Side-chain swaps in a nanobody against a Periweissella KH domain protein

The target is a KH domain-containing protein from Periweissella, and the sequence used here may represent a single domain of it. The binder is a 117-residue nanobody, numbered sequentially rather than by an antibody scheme. All structures and binding effects below are computed estimates that only experiments could confirm.

Target sequence: MNEEALKNLVCTIIKPLITKPNVMTVTLTESAANISCIVSVDSSDLGKLIGYGGTTIHAIRELIFSAHLSAGKKVYIEIEALKK

Starting nanobody: DVQLVESGGGVVQPGGSLRLSCVASGYPVSKLDVGWYRQAPGKEREKVAHIKKSGVITYADSAKGRFTISRDESKNTVYLQMNSLRPEDTAAYYCRARNPRLGVAYWGQGTLVTVSS

A model of the two together, with the target as the first chain:
Amino acid sequence: MNEEALKNLVCTIIKPLITKPNVMTVTLTESAANISCIVSVDSSDLGKLIGYGGTTIHAIRELIFSAHLSAGKKVYIEIEALKK
Amino acid sequence: DVQLVESGGGVVQPGGSLRLSCVASGYPVSKLDVGWYRQAPGKEREKVAHIKKSGVITYADSAKGRFTISRDESKNTVYLQMNSLRPEDTAAYYCRARNPRLGVAYWGQGTLVTVSS
């Protein structure tokens, strides 16, 4: 149950997919049963993370869920565009 | 690709009214959860009013009875009618839309509201 390790995992998966990784942020909020993960990226990178028909964002969520399954908490991921 | 453009901000005296508009493009506003947020200098951004794609509306306590959110699907626009404005309503106002199917959110660039005599 290491928040820093989860944050690093999210960054490791997402940063190679985007063109402006330096403005990306990850915010974690933990409760008893869940971890809420808000990933903010430049608006030009949203389409890359969503993918055709949402296939990319679905794959990202499945990978993070599978990697964190043994931690006993569910990870919920939301993507948003940073305003400048 | 959803884009949001806010307008309608300005300078108004206490007790006055403004109507903010958030025009969406690239996706029907009827399929989005849309909210108005505000941020005063040095403060965290806070939700003011929200309308789900289902039509369910919620307001922050500070806005209840004074502000009204509404949606016009034919213009792909969400409005915030602000009445009985107070100096503490002074802030940048931002529109946020969320696609609930994809879990993706978009922000507008904001419109400034100043309430002063």
């Amino acid at each position: 149950m290491n928040e820093e390790a989860l944050k690093n995992l999210v960054c490791t998966i997402i940063k190679p997919l985007i063109t402006k990784p330096n403005v990306m942020t990850v915010t974690l909020t933990e409760s008893a049963a869940n971890i809420s993960c808000i990933v903010s990226v430049d608006s030009s990178d949203l389409g890359k993370l969503i993918g055709y028909g949402g296939t990319t964002i679905h794959a990202i969520r499945e990978l993070i869920f599978s990697a964190h399954l043994s931690a006993g908490k569910k990870v919920y991921i939301e993507i948003e565009a940073l305003k400048k | 690709d959803v884009q949001l453009v806010e307008s309608g901000g300005g300078v108004v005296q206490p007790g006055g009214s403004l109507r903010l508009s958030c025009v969406a493009s690239g996706y029907p506003v009827s399929k989005l959860d849309v909210g108005w947020y505000r941020q005063a200098p040095g403060k965290e951004r806070e939700k003011v009013a929200h309308i789900k794609k289902s039509g369910v509306i919620t307001y922050a306590d500070s806005a209840k009875g004074r502000f009204t959110i509404s949606r016009d699907e034919s213009k792909n626009t969400v409005y915030l009618q602000m009445n009985s404005l107070r100096p503490e309503d002074t802030a940048a106002y931002y529109c946020r839309a969320r696609n609930p199917r994809l879990g993706v959110a978009y922000w507008g660039q904001g419109t400034l509201v100043t309430v002063s005599s």

The site on the target combines helix residues L46, I50 and R61, a strand running from Y76 to A81, and nearby loops. The starting nanobody engages it mainly through CDR3. Binder G103 and A105 form backbone hydrogen bonds with the strand, L102, V104 and Y106 rest against target L46 or I50, and R96 and R98 form salt bridges with target E78. Each mutant is built on, and compared with, the best design so far, called the incumbent.

With L102Y, the complex is predicted to be about as stable as before. Binder L102 lies against target I50 and makes a backbone hydrogen bond with R61. Tyrosine keeps both contacts and reaches G54, without evident benefit, so leucine stays.

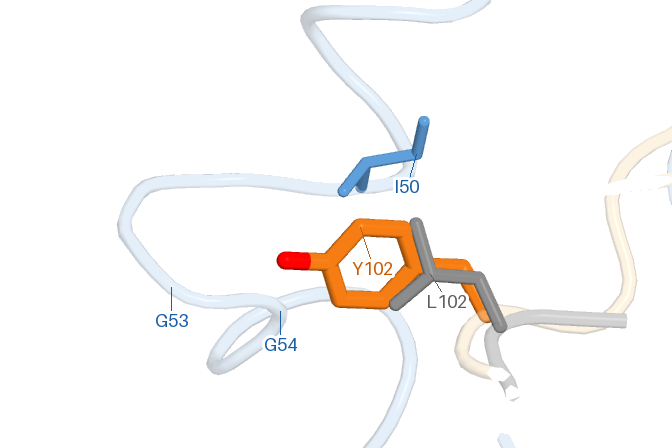
L102Y near target I50, G53 and G54, with the old side chain gray, the new one orange and target residues blue. These views use one predicted model apiece and draw its polar contacts as dashes; the discussion ignores those that don't recur across predictions.

L102F makes the nanobody bind no differently in the prediction. The ring preserves the leucine's contacts and extends over target G53 and G54. Covering these loop glycines appears to add little in this design, and the incumbent stands.

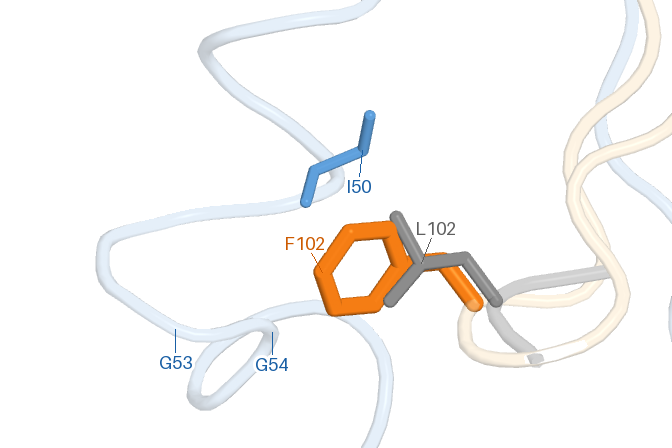
L102F with target I50, G53 and G54.

Predicted binding by the R98D mutant trails that of the incumbent. The arginine, in CDR3, forms a salt bridge with target E78, whereas the mutant cannot be placed reliably on the target. Aspartate would set one negative charge near another, a plausible reason for the decline.

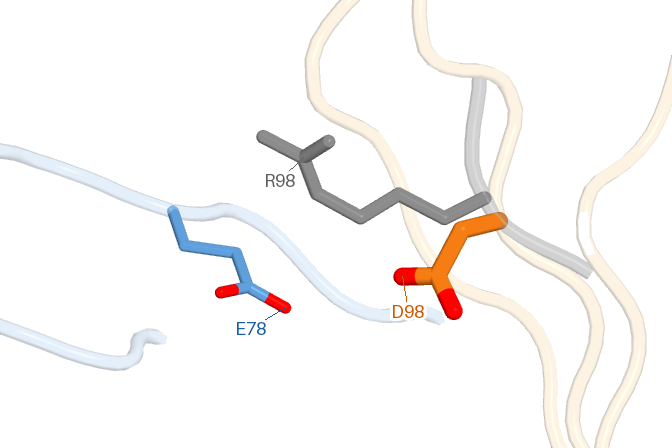
R98D with target E78.

Following L102I, the modelled complex shows impaired binding. No dependable binding arrangement emerges, so the fate of the contacts with target I50 and R61 is unknown. Unlike leucine, tyrosine and phenylalanine, isoleucine branches right beside the backbone, which may crowd this part of the loop.

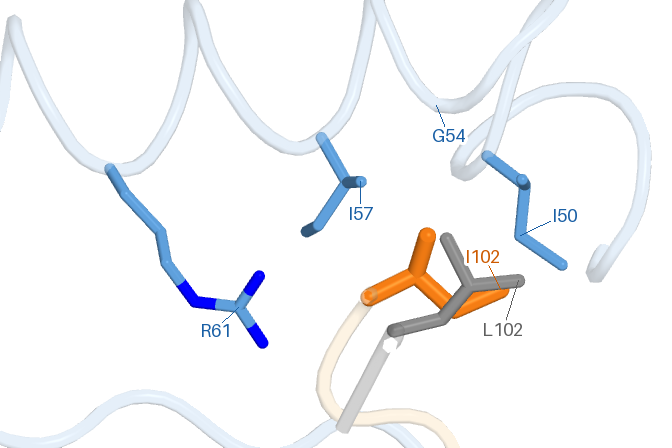
L102I with target I50, G54, I57 and R61.

For G103P, the affinity estimate declines from that of the incumbent. The glycine pairs its backbone with that of target I79, and the mutant's position on the target is uncertain. Proline lacks an amide hydrogen and restricts the backbone, either of which could disrupt the pairing.

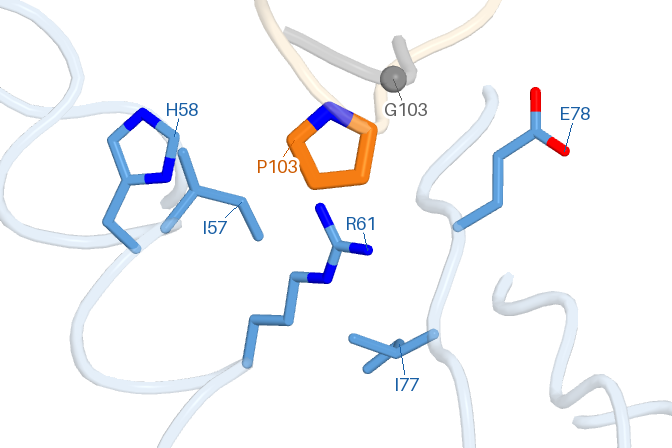
G103P with target I57, H58, R61, I77 and E78.

If the binder acquires Y106F, the complex is expected to be less stable. The tyrosine leans on target L46, and the swap removes only its hydroxyl, yet the mutant yields no convincing complex. The known contacts do not explain this loss. The starting design remains the incumbent.

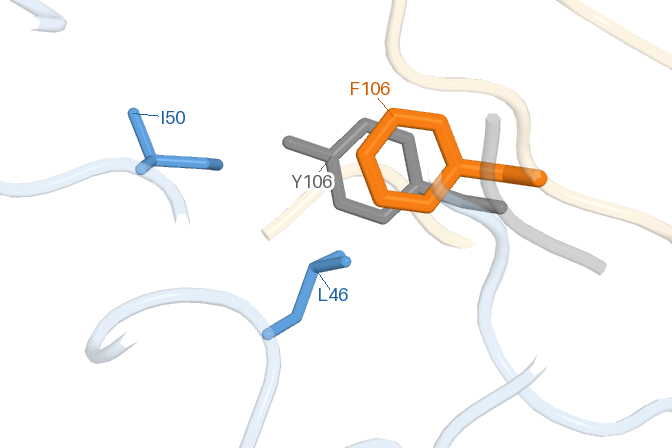
Y106F with target L46 and I50.

G103R is predicted to make the nanobody bind better. Arginine retains the glycine's backbone pairing with target I79, adds a backbone hydrogen bond with R61, and lies along R61 and E78. The added contact, with acidic E78 close by, presumably outweighs the repulsion from R61. This mutant becomes the incumbent.

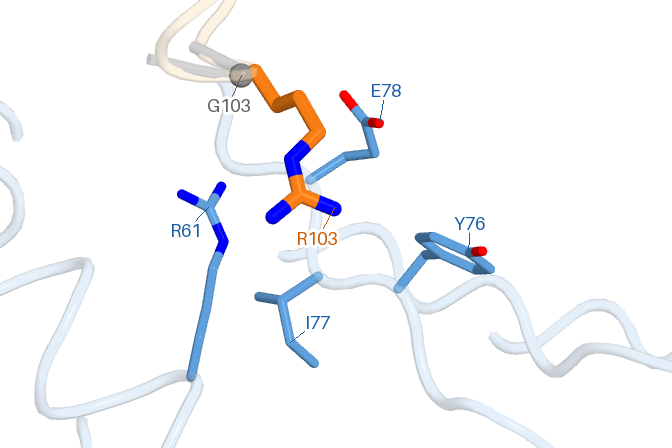
G103R with target R61, Y76, I77 and E78.

Computed binding by the A105F mutant surpasses that of the incumbent. Alanine hydrogen bonds with the backbone of target I79 and A81 but otherwise touches only E80. Phenylalanine keeps these contacts and spreads over I38, E78 and I79, probably burying nonpolar surface that alanine leaves open. Among the shifts elsewhere, binder Y106 reaches A81, W107 moves from K83 to E80, and R45 leaves K83. The swap is carried forward.

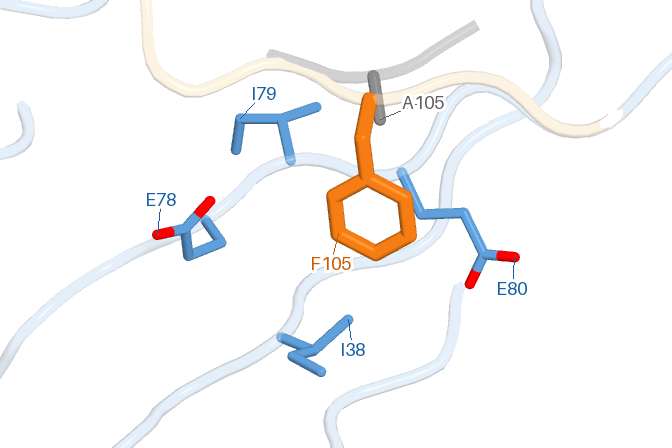
A105F with target I38, E78, I79 and E80.

Following L102Y, now on the G103R+A105F background, the complex shows improved predicted binding. As before, tyrosine adds target G54 to the I50 contact and the R61 hydrogen bond, while binder W107 now loses touch with E80. The contacts do not reveal why a formerly neutral swap helps, although the altered neighbors may seat the ring better. Y102 is kept.

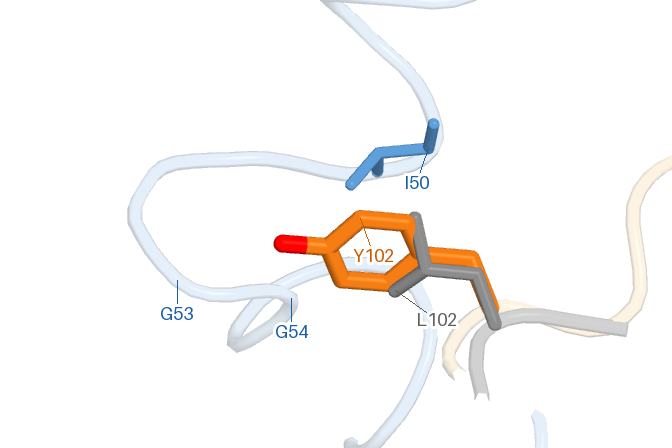
L102Y with target I50, G53 and G54.

The affinity estimate for F105L falls below that of the incumbent. Leucine holds the backbone hydrogen bonds and still meets target I38, E78 and E80, but no longer packs against I79. A new hydrogen bond from binder W107 to E80 does not make up the difference, suggesting that the broad ring fits this surface better.

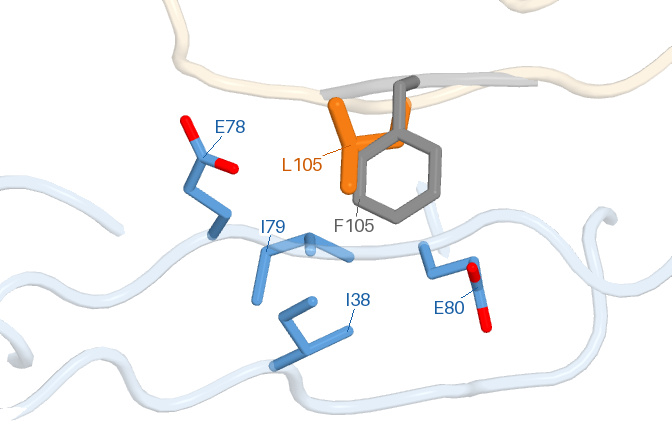
F105L with target I38, E78, I79 and E80.

With F105A, the complex is predicted to be far less stable. The backbone hydrogen bonds survive, but packing against target I38, E78 and I79 disappears, and binder Y106 loses A81. Small gains by binder Y102 and R103 do not compensate. The series from phenylalanine through leucine to alanine points to side-chain coverage as a major contribution, and F105 stays.

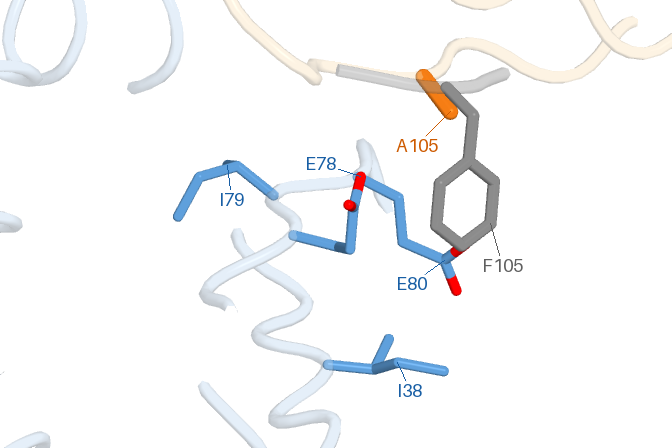
F105A with target I38, E78, I79 and E80.

Y106W makes the nanobody bind better in the model. Tryptophan meets the same target residues as tyrosine, L46 and A81, and binder framework residue D1 gains a hydrogen bond with target S43. The larger ring may cover the nonpolar patch more fully, though its effect cannot be separated from that of the new bond. This mutant becomes the incumbent.

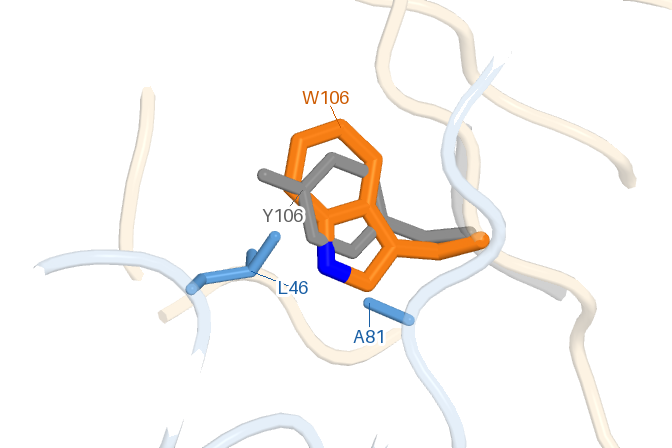
Y106W with target L46 and A81.

Predicted binding by the R101S mutant resembles that of the incumbent. This CDR3 arginine only grazes target G53, and serine makes no lasting contact, while binder R103 regains a backbone hydrogen bond with R61. The position seems peripheral, and the swap is not adopted.

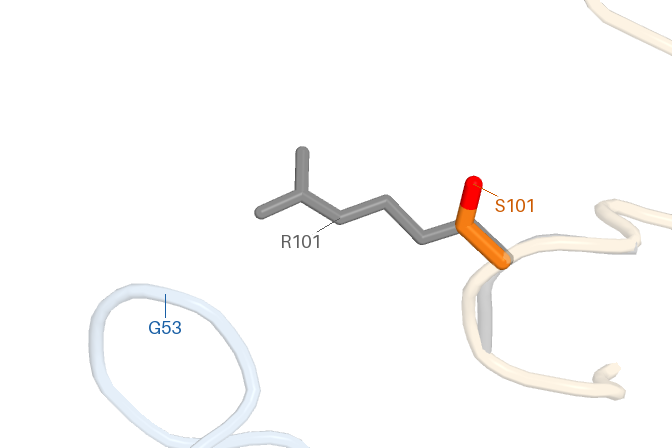
R101S with target G53.

Following Y102F, the modelled complex shows essentially unchanged binding. Both rings contact target I50 and G54, and the backbone hydrogen bond with R61 persists. The hydroxyl thus appears dispensable, though the incumbent keeps its tyrosine.

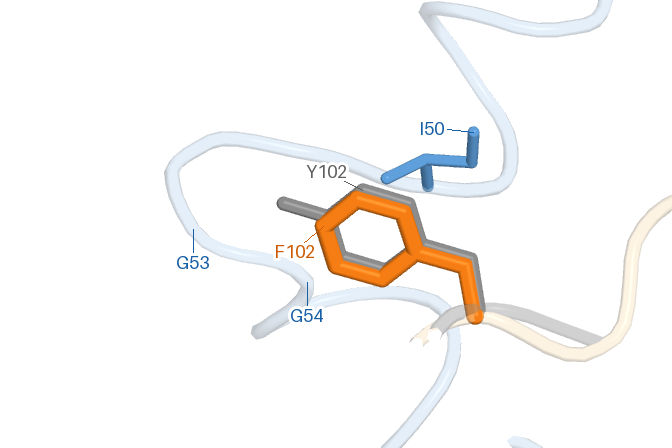
Y102F with target I50, G53 and G54.

For R98A, the affinity estimate shows no real departure from the incumbent. Alanine gives up the salt bridge with target E78, and binder R103 also stops packing there, but binder R96 forms a salt bridge in its place. This handover may explain why alanine is tolerated, whereas aspartate, tested on the starting design, brings an opposing force of its own. R98 is retained.

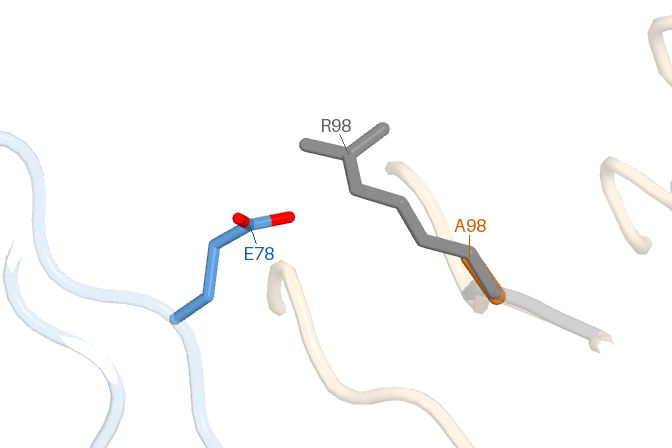
R98A with target E78.

If the binder acquires V104L, the complex is expected to be less stable. Valine nestles among target L46, I50 and I79, while leucine keeps the latter two and loses L46. The longer side chain apparently matches this hydrophobic cluster less well, so valine stays.

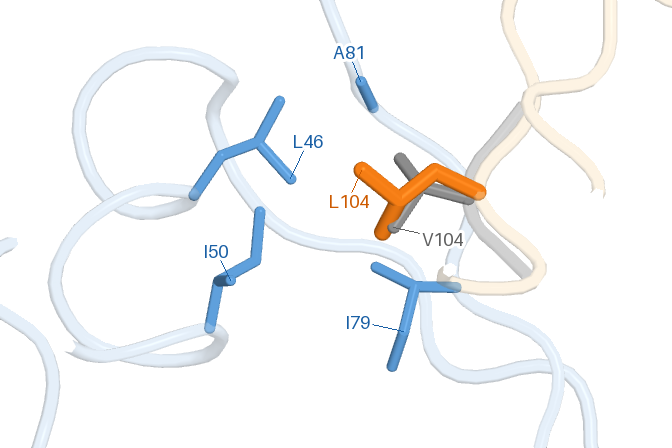
V104L with target L46, I50, I79 and A81.

The best design overall is L102Y+G103R+A105F+Y106W. It has a confidently modelled interface and is predicted to bind far better than the starting nanobody.

Final nanobody: DVQLVESGGGVVQPGGSLRLSCVASGYPVSKLDVGWYRQAPGKEREKVAHIKKSGVITYADSAKGRFTISRDESKNTVYLQMNSLRPEDTAAYYCRARNPRYRVFWWGQGTLVTVSS

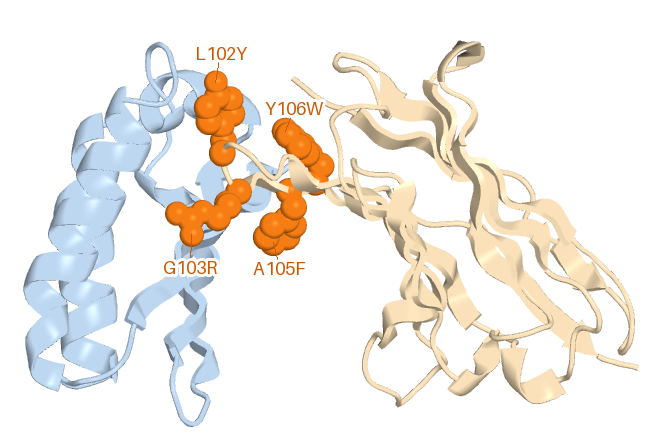
The whole final complex, with the target pale blue, the binder pale orange and the side chains that differ from the start as orange spheres.

For this target, the predictions favor a CDR3 whose backbone pairs with I79 and A81, with binder positions 102 to 106 carrying the interface. Position 105 does best with phenylalanine across target I38 and E78 to E80, and position 104 with compact valine among L46, I50 and I79. Tryptophan suits position 106, against L46 and A81, and arginine suits position 103, beside R61 and E78. Once R103 and F105 are present, position 102 favors an aromatic ring over I50 and G54, with tyrosine and phenylalanine about equal. An arginine at 96 or 98 can pair with E78, and position 101 appears to matter little. The predictions argue against aspartate at 98, isoleucine at 102, proline at 103, leucine at 104, smaller side chains at 105 and phenylalanine at 106.